# Tuning a nanobody against a fission yeast kinase

The surface covered by this nanobody lay on putative uridine kinase C227.14 from Schizosaccharomyces pombe, where a helix runs beside a short strand. Leucines and a tyrosine form a greasy patch there, bordered by acidic and basic side chains.

Target sequence: MALQVDAPDVSSYDELYNRAVELLKHQQRVLIGLAGGPGSGKSTLCAILAKAWNERFGSEIVKIIPMDGFHYSLEELDRFDNPEKARALRGAEWTFDADLFYSLVRLMKKITDRELYAPSFDHAIGDPVVDDICVEPKNRILIFEGNYLLLNKPPWSDACKLYDIKAYLPVEHSVARARVAHRHLVSGLCATEEEAIERTDRNDMINLTFVEKNMVTPDIVLQQLRLKTVKTSSL

Starting nanobody (VHH): QWQLVESGGGLVQAGGSLRLSCTASGFTFSRYYMGWYRQTAGNEREWVAFITWGGKTIYADSVKGRFTISRDNAKNTVYLQMNSLKPEDTAVYYCAAIPYPGDYDYWGQGTPVTVSS

Predicted complex (target, then binder):
């Protein structure tokens, strides 16, 4: 099943591509920090871009590194001062291992001539999986994607100095709220629509607002994907 | 204060073996790749091996099949088992935390290895 763009304005995606390709003329690796809050659709967009760009190049030039692999593990959250709160608010900025993320960005920027590894997040296990994503020298474009990649707070802001291109995918609050609440319901995290909305308002929408108010200026603001014949409520 | 202290070098005949150790302190050892580099006089340091925080190992082509990197997170120690040594392996060997703790490069004194023919 392929996603379709309802409105054909893809100029921001072309701009991102063209900037990355220009940089590849002068450097082995290009780092893209792609941020968007909860419900923005950033993971879906990144997958679509990577597939399209890899097809255009005829090789796996793009590798996606989701920030999700940098969640503190459940075991680590249990060692917080208030473990019940930490688990309940998982997804907030402070529940991610930002220092480890920054270390990985430094590593990937510095070392381009051998394979390296990044963690992923396994939703069935509900925890990070160490060394799950292999990054090879042929992966000349790395797209880091996540909520807090452009956050104006160390060490996130230190990582921003290392991205070659800072991209942001905005989302209208009503769209984000509907998408996230739906996801909580269909995933089984919440049993009822009322519970899903309350959780969304108490957690995800707070995180979205935090990102919007505390981010560095992006280089490119990306247009939202729209599914064919579908608007915000179907996502 | 972070530190990396290498040991285990020495003189060995070609075909022989040595085991290098590196003890780390002052940073969270388990959250870093650890690695070995080597350097001959007048040349840049050459990468030898990495071990990820999850235990995957990556080697330079020149040492694959002969060298084994390992780590013991409980002891904050990384090892390099060097087998089938060649005169070309003669160098001062340095361990490293990758990327280095803080924002600057750090190298210890290293441990010299001499492989005689």
């Amino acid at each position: 099943m392929a996603l379709q763009v309802d409105a054909p304005d893809v100029s921001s995606y072309d701009e991102l591509y063209n900037r990355a390709v220009e940089l590849l003329k002068h450097q082995q690796r290009v780092l893209i920090g792609l941020a968007g809050g909860p419900g923005s659709g950033k993971s879906t967009l990144c997958a679509i871009l990577a597939k399209a760009w890899n097809e255009r190049f005829g090789s796996e030039i793009v590798k996606i590194i989701p920030m999700d692999g940098f969640h503190y593990s459940l075991e680590e959250l249990d060692r917080f001062d208030n473990p019940e709160k930490a688990r309940a608010l998982r997804g907030a900025e402070w529940t991610f291992d930002a220092d480890l993320f920054y270390s990985l960005v430094r590593l990937m920027k510095k070392i381009t001539d051998r394979e390296l590894y990044a963690p992923s997040f396994d939703h069935a296990i509900g925890d990070p999986v160490v060394d799950d994503i292999c990054v090879e020298p042929k992966n000349r474009i790395l797209i880091f994607e996540g909520n807090y990649l452009l956050l104006n707070k160390p060490p996130w802001s230190d990582a921003c100095k290392l991205y070659d291109i800072k991209a942001y995918l905005p989302v209208e609050h009503s769209v984000a709220r509907a998408r996230v609440a739906h996801r909580h319901l269909v995933s089984g995290l919440c049993a009822t629509e009322e519970e899903a909305i309350e959780r969304t308002d108490r957690n995800d929408m707070i995180n979205l607002t935090f990102v919007e108010k505390n981010m560095v200026t992006p280089d490119i603001v990306l247009q939202q994907l729209r599914l064919k014949t579908v608007k915000t409520s179907s996502l | 204060q972070w530190q990396l202290v290498e040991s285990g070098g020495g003189l060995v005949q070609a075909g022989g073996s040595l085991r290098l150790s590196c003890t780390a302190s002052g940073f969270t050892f388990s959250r870093y790749y650890m690695g070995w580099y080597r350097q001959t006089a007048g040349n840049e340091r050459e990468w030898v091996a990495f071990i990820t925080w999850g235990g995957k190992t990556i080697y330079a082509d020149s040492v694959k099949g002969r060298f084994t990197i390992s780590r013991d997170n409980a002891k904050n120690t990384v090892y390099l088992q060097m087998n089938s040594l060649k005169p070309e392996d003669t160098a001062v060997y340095y361990c490293a935390a990758i990327p280095y703790p803080g924002d600057y490069d750090y190298w210890g004194q290293g441990t010299p290895v001499t492989v005689s023919s």

All structures and binding effects described here were computed, and none was measured. Residues are numbered sequentially along each chain, without an antibody numbering scheme.

At the start, the binder's Y33, F50 and W53 covered the target's L100, L104, L107 and L116. Binder R31 paired with target D97, and the CDR3 loop rested against the helix around target R106. Each trial modified the best design so far and was compared with it.

Trial 1. The changes were I98Y and Y100Q, both in CDR3. Binder I98 had rested on target L107, while the backbone of Y100 hydrogen-bonded to target R106. Predicted affinity stayed about the same, and the starting design was kept. Y98 reached target I111 as well as L107, and Q100 preserved the backbone bond. Polar contacts appeared elsewhere, including a salt bridge to target K110, while binder G54 lost its bond to target D131. The added contacts brought no clear benefit.

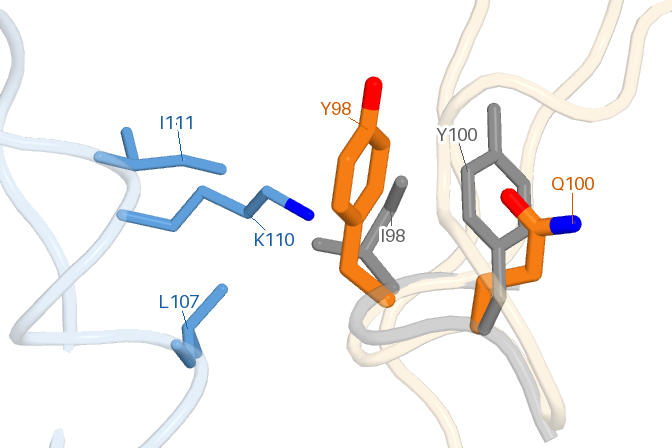
I98Y and Y100Q beside target L107, K110 and I111, with old side chains in gray, new ones in orange and target residues in blue. In every panel, a dashed line is a polar contact in that particular model; a bond that most other predictions lack is treated as absent in the text.

Trial 2. S30R in CDR1 was paired with Y100E in CDR3. S30 had no lasting contact, and Y100 held target R106 through its backbone. The pair was predicted to boost binding and was carried forward. E100 kept the backbone bond and added a salt bridge to target K110, R30 just grazed target E76, and the backbone of binder R31 bonded to target S103. Matching the charges on the patch's rim probably helped, though neither change was tested alone.

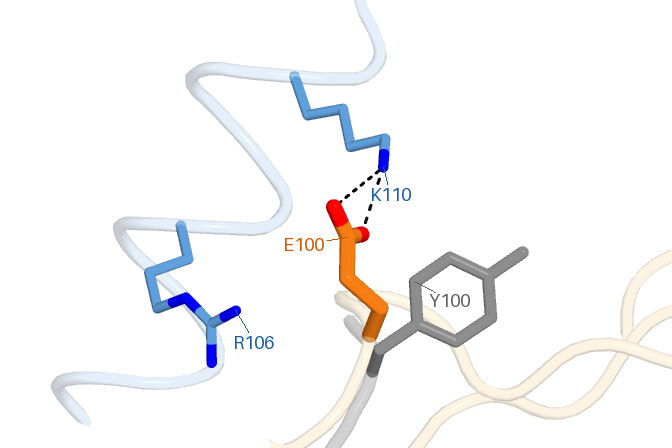
Y100E with target R106 and K110.

Trial 3. A97T placed a larger, branched side chain at the base of CDR3, where alanine had made no stable contact with the target. Predicted affinity decreased sharply, so alanine stayed. T97 did not engage the target either. Binder W53 gained contact with target P119, but binder I98 came off target L107. Threonine may have crowded the foot of the loop and disturbed how it was presented.

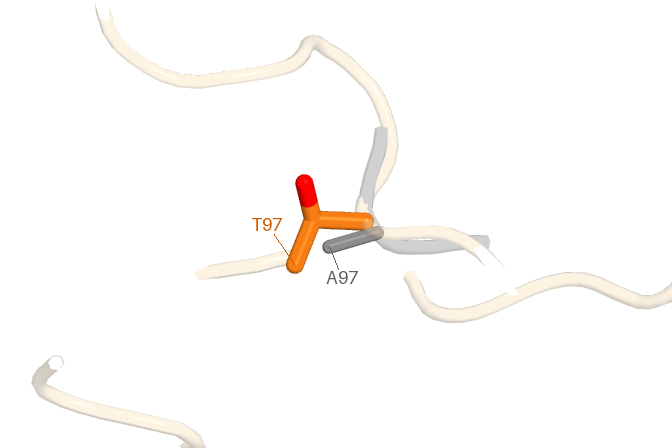
A97T, with no target residue near enough to be drawn.

Trial 4. This trial combined Y33L in CDR1 with P99W and E100Y in CDR3. Y33 had covered target L107 and L116 and bonded to the backbone of target Y117. P99 had lain against target R106 and L107, and E100 had engaged target R106 and K110. The combination was computed to be strongly unfavorable and was dropped. The binder shifted, with W99 landing on target D99, L100 and S103, and binder R30 pairing with target E76 but approaching the like-charged target R79. L33 retained only target L107, and Y100 had no salt bridge. Lost polar anchors and the bulk of tryptophan could each have contributed.

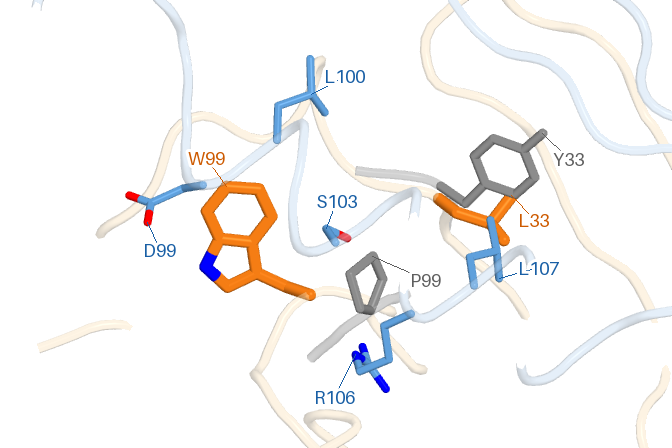
P99W and Y33L near target D99, L100, S103, R106 and L107, with the old binder laid onto the new pose.

Trial 5. Y33W in CDR1 came with W53L in CDR2. Y33 had spanned target L107, L116 and the Y117 backbone, while W53 sat on target L100 and L104. By the model, this variant was slightly less likely to bind, and it was set aside. W33 touched all of tyrosine's partners but lacked its hydrogen bond, and L53 reached only target L100. Binder R31 and I98 also lost contacts. The missing hydroxyl or the thinner cover over the leucines might account for the small cost.

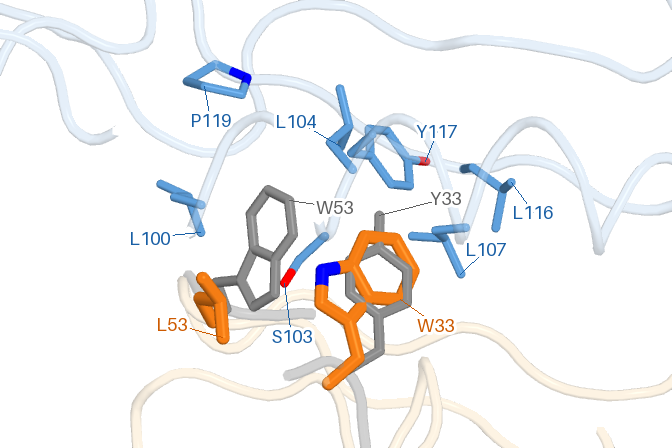
Y33W and W53L among target L100, L104, L107, L116 and Y117.

Trial 6. W53F in CDR2 was joined by P101Y and Y106H in CDR3. Of the old residues, only W53 had steady partners, target L100 and L104. The set was predicted to be harmless but no improvement, and it was not kept. F53 held both leucines, while Y101 and H106 found no partner. CDR1 gained polar contacts with target Y72, E76 and R106, but binder E100 let go of target R106 and K110, so gains and losses may have cancelled.

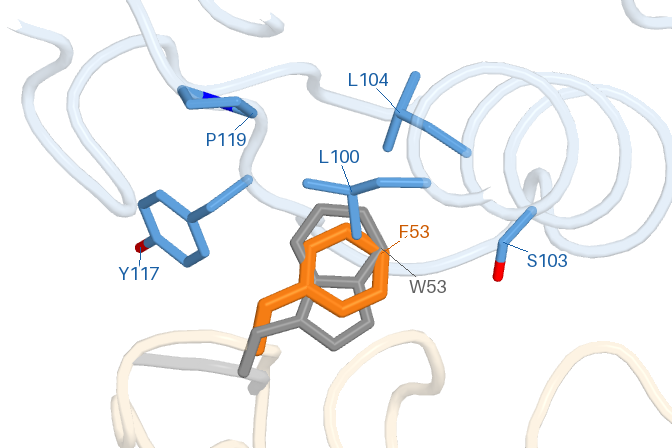
W53F with target L100, S103, L104, Y117 and P119.

Trial 7. W53F returned, now with I58Q in CDR2 and Y106S in CDR3. W53 had touched target L100 and L104, I58 had leaned on target E115 and Y117, and Y106 had no regular partner. Predicted affinity increased slightly, making this the best design so far. F53 again held both leucines, and S106 stayed free. Q58 lay against target R114 and bonded to the backbone of target E115. Binder R30 formed a salt bridge with target E76, although binder F50 and T52 lost some packing. The new polar contacts plausibly tipped the balance, but no single change could be credited.

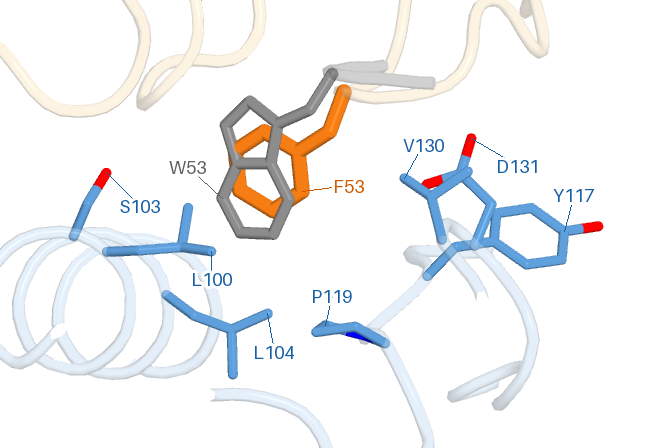
W53F amid target L100, L104, Y117, V130 and D131.

Trial 8. The changes were Q58H in CDR2 and S106H in CDR3. Q58 had contacted target R114 and the E115 backbone, whereas S106 had no persistent contact. The model predicted essentially unchanged binding, and neither change was adopted. H58 stayed against target R114 without the hydrogen bond, and H106 remained unengaged. That bond therefore seemed dispensable.

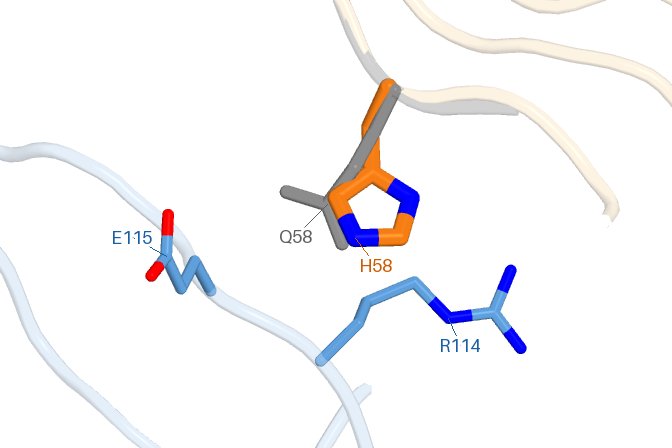
Q58H next to target R114 and E115.

Trial 9. Q58Y was tried with S106H, again replacing the glutamine that met target R114 and E115 and the serine that had no partner. This pair was predicted to diminish binding and was discarded. Y58 pressed against target R114 and E115 with no hydrogen bond. Binder F50 regained target I111, and binder P99 lost target S103. Only position 58 differed from trial 8, which pointed to tyrosine. Since histidine also lacked the bond, the larger ring was the likelier problem.

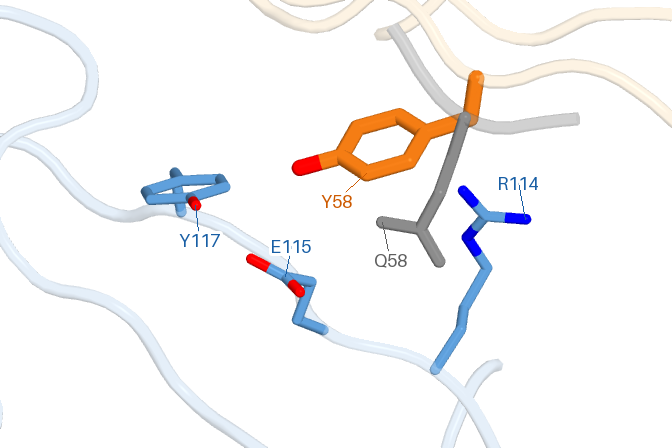
Q58Y alongside target R114, E115 and Y117.

Trial 10. F50Y and Q58I in CDR2 accompanied S106H in CDR3. F50 had rested on target R114 and L116, Q58 had met target R114 and E115, and S106 had been free. The result was computed to be roughly neutral, leaving the best design so far in place. Y50 added contact with target I111 and a hydrogen bond to target R114, while I58 returned to target E115 and Y117. Binder R30 lost its bridge to target E76 and binder G54 its bond to target D131, perhaps offsetting those gains.

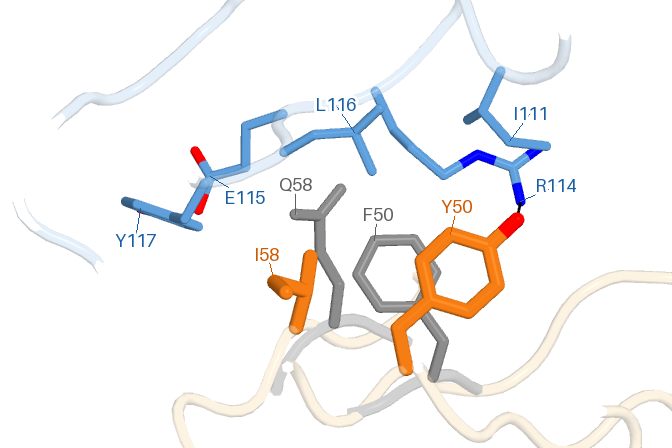
F50Y and Q58I with target I111, R114, E115, L116 and Y117.

Trial 11. Y104F and S106H altered two CDR3 residues that had no steady hold on the target. Predicted affinity hardly moved, and the pair was left behind. Neither new side chain made a lasting contact, which suggested that these positions had some freedom to vary.

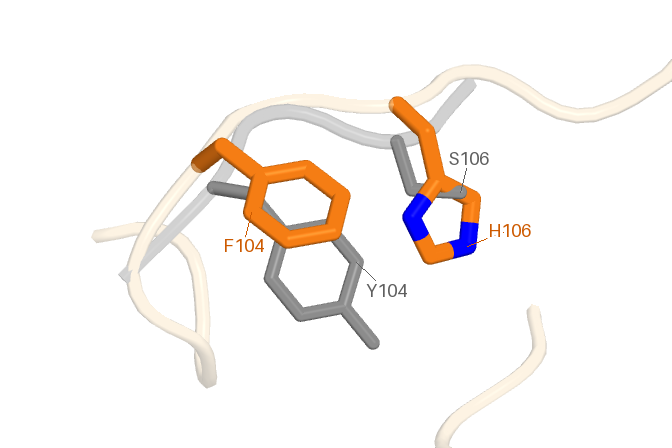
Y104F and S106H, with no target residue close enough to show.

Trial 12. W2V and W47L replaced two framework tryptophans. W2 had no stable target contact, and W47 lay against target R114. Together they were predicted to be helpful, and both were carried forward. L47 still touched target R114 and V2 touched nothing steadily, so the contacts did not explain the gain. Smaller side chains may have let the nearby loops settle differently.

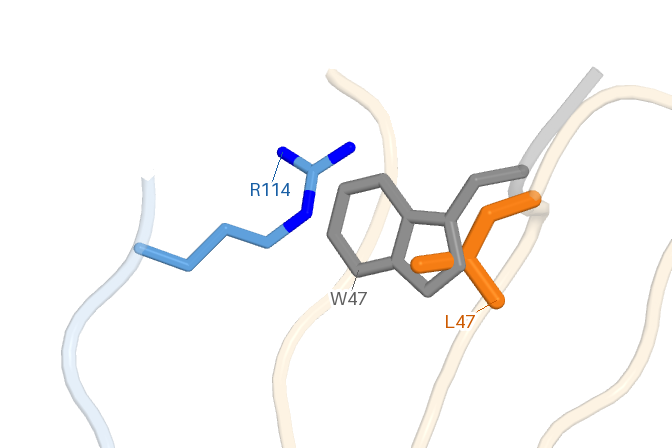
W47L beside target R114.

Trial 13. R30K and R31F changed neighboring CDR1 arginines. R30 had by now formed salt bridges with target E76 and D97. R31 had bridged target D97 and D99, lain against target L100 and bonded through its backbone to target S103. The variant was far less likely to bind, by the model, and both arginines stayed. K30 kept only the bridge to target E76. F31 preserved packing and the backbone bond but offered no charge to the aspartates. Leaving that acidic cluster unpaired was the probable cause, though the two changes were not separated.

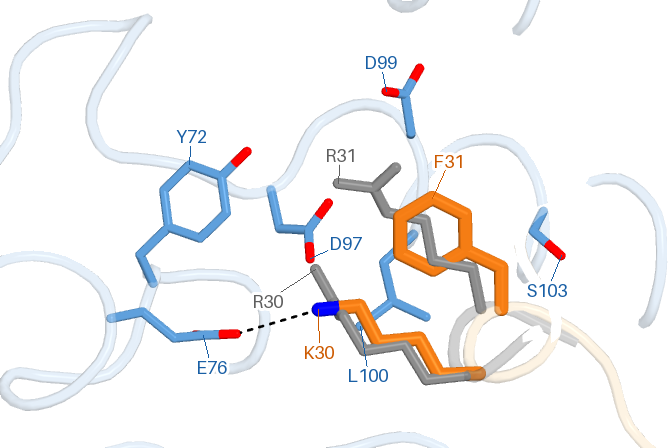
R31F and R30K near target Y72, E76, D97, D99, L100 and S103.

Trial 14. V2W and L47W restored the framework tryptophans, alongside Y104F in CDR3. Among the old residues, only L47 had a consistent partner, target R114. The combination was predicted to be harmful and was rejected. W47 touched that same arginine, and W2 and F104 made no steady contacts, so the interface again offered no explanation. Because Y104F had been part of a neutral pair in trial 11, the tryptophans were the likelier cause, in agreement with trial 12.

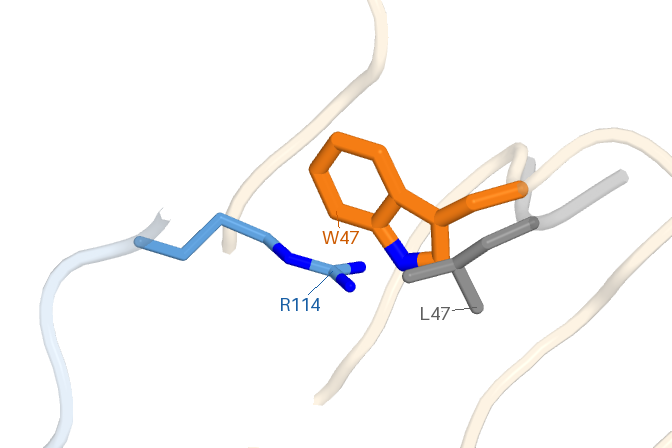
L47W beside target R114.

The best design overall came from trial 12. It carried W2V, S30R, W47L, W53F, I58Q, Y100E and Y106S, had a confidently modelled interface, and was predicted to be far more likely to bind than the starting nanobody.

Final sequence: QVQLVESGGGLVQAGGSLRLSCTASGFTFRRYYMGWYRQTAGNERELVAFITFGGKTQYADSVKGRFTISRDNAKNTVYLQMNSLKPEDTAVYYCAAIPEPGDYDSWGQGTPVTVSS

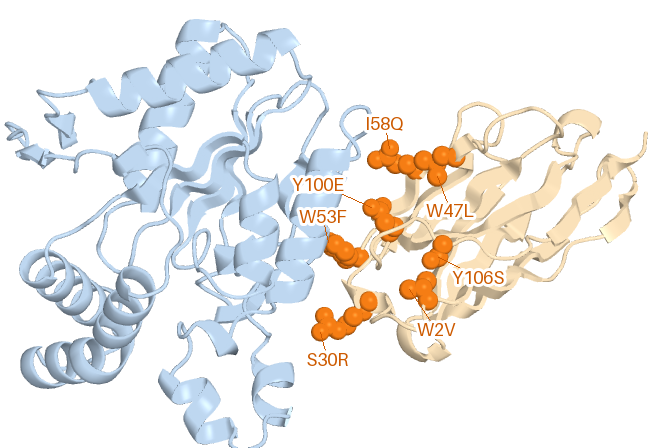
The whole final complex, with the target in pale blue, the binder in pale orange and side chains that differ from the start as orange spheres.

For this target, the predictions favored a hydrophobic center flanked by matching charges. In the center, they favored binder Y33 covering target L107 and L116 while bonding to the Y117 backbone, with aromatic rings at binder positions 50 and 53. Phenylalanine was enough at both. Binder I98 and P99 completed the cover over the helix. On the rim, they favored arginines at binder positions 30 and 31 facing target E76, D97 and D99, and glutamate at binder position 100 facing target K110. Binder position 58 accommodated glutamine, histidine or isoleucine in the combinations tried.

The predictions argued against threonine at binder position 97, tyrosine at 58, and tryptophans together at 2 and 47, so residues with no direct contact deserved attention too. Apart from A97T, the largest predicted losses came from combinations that stripped away salt bridges, one of which also shrank binder Y33 and put a bulky ring in place of binder P99.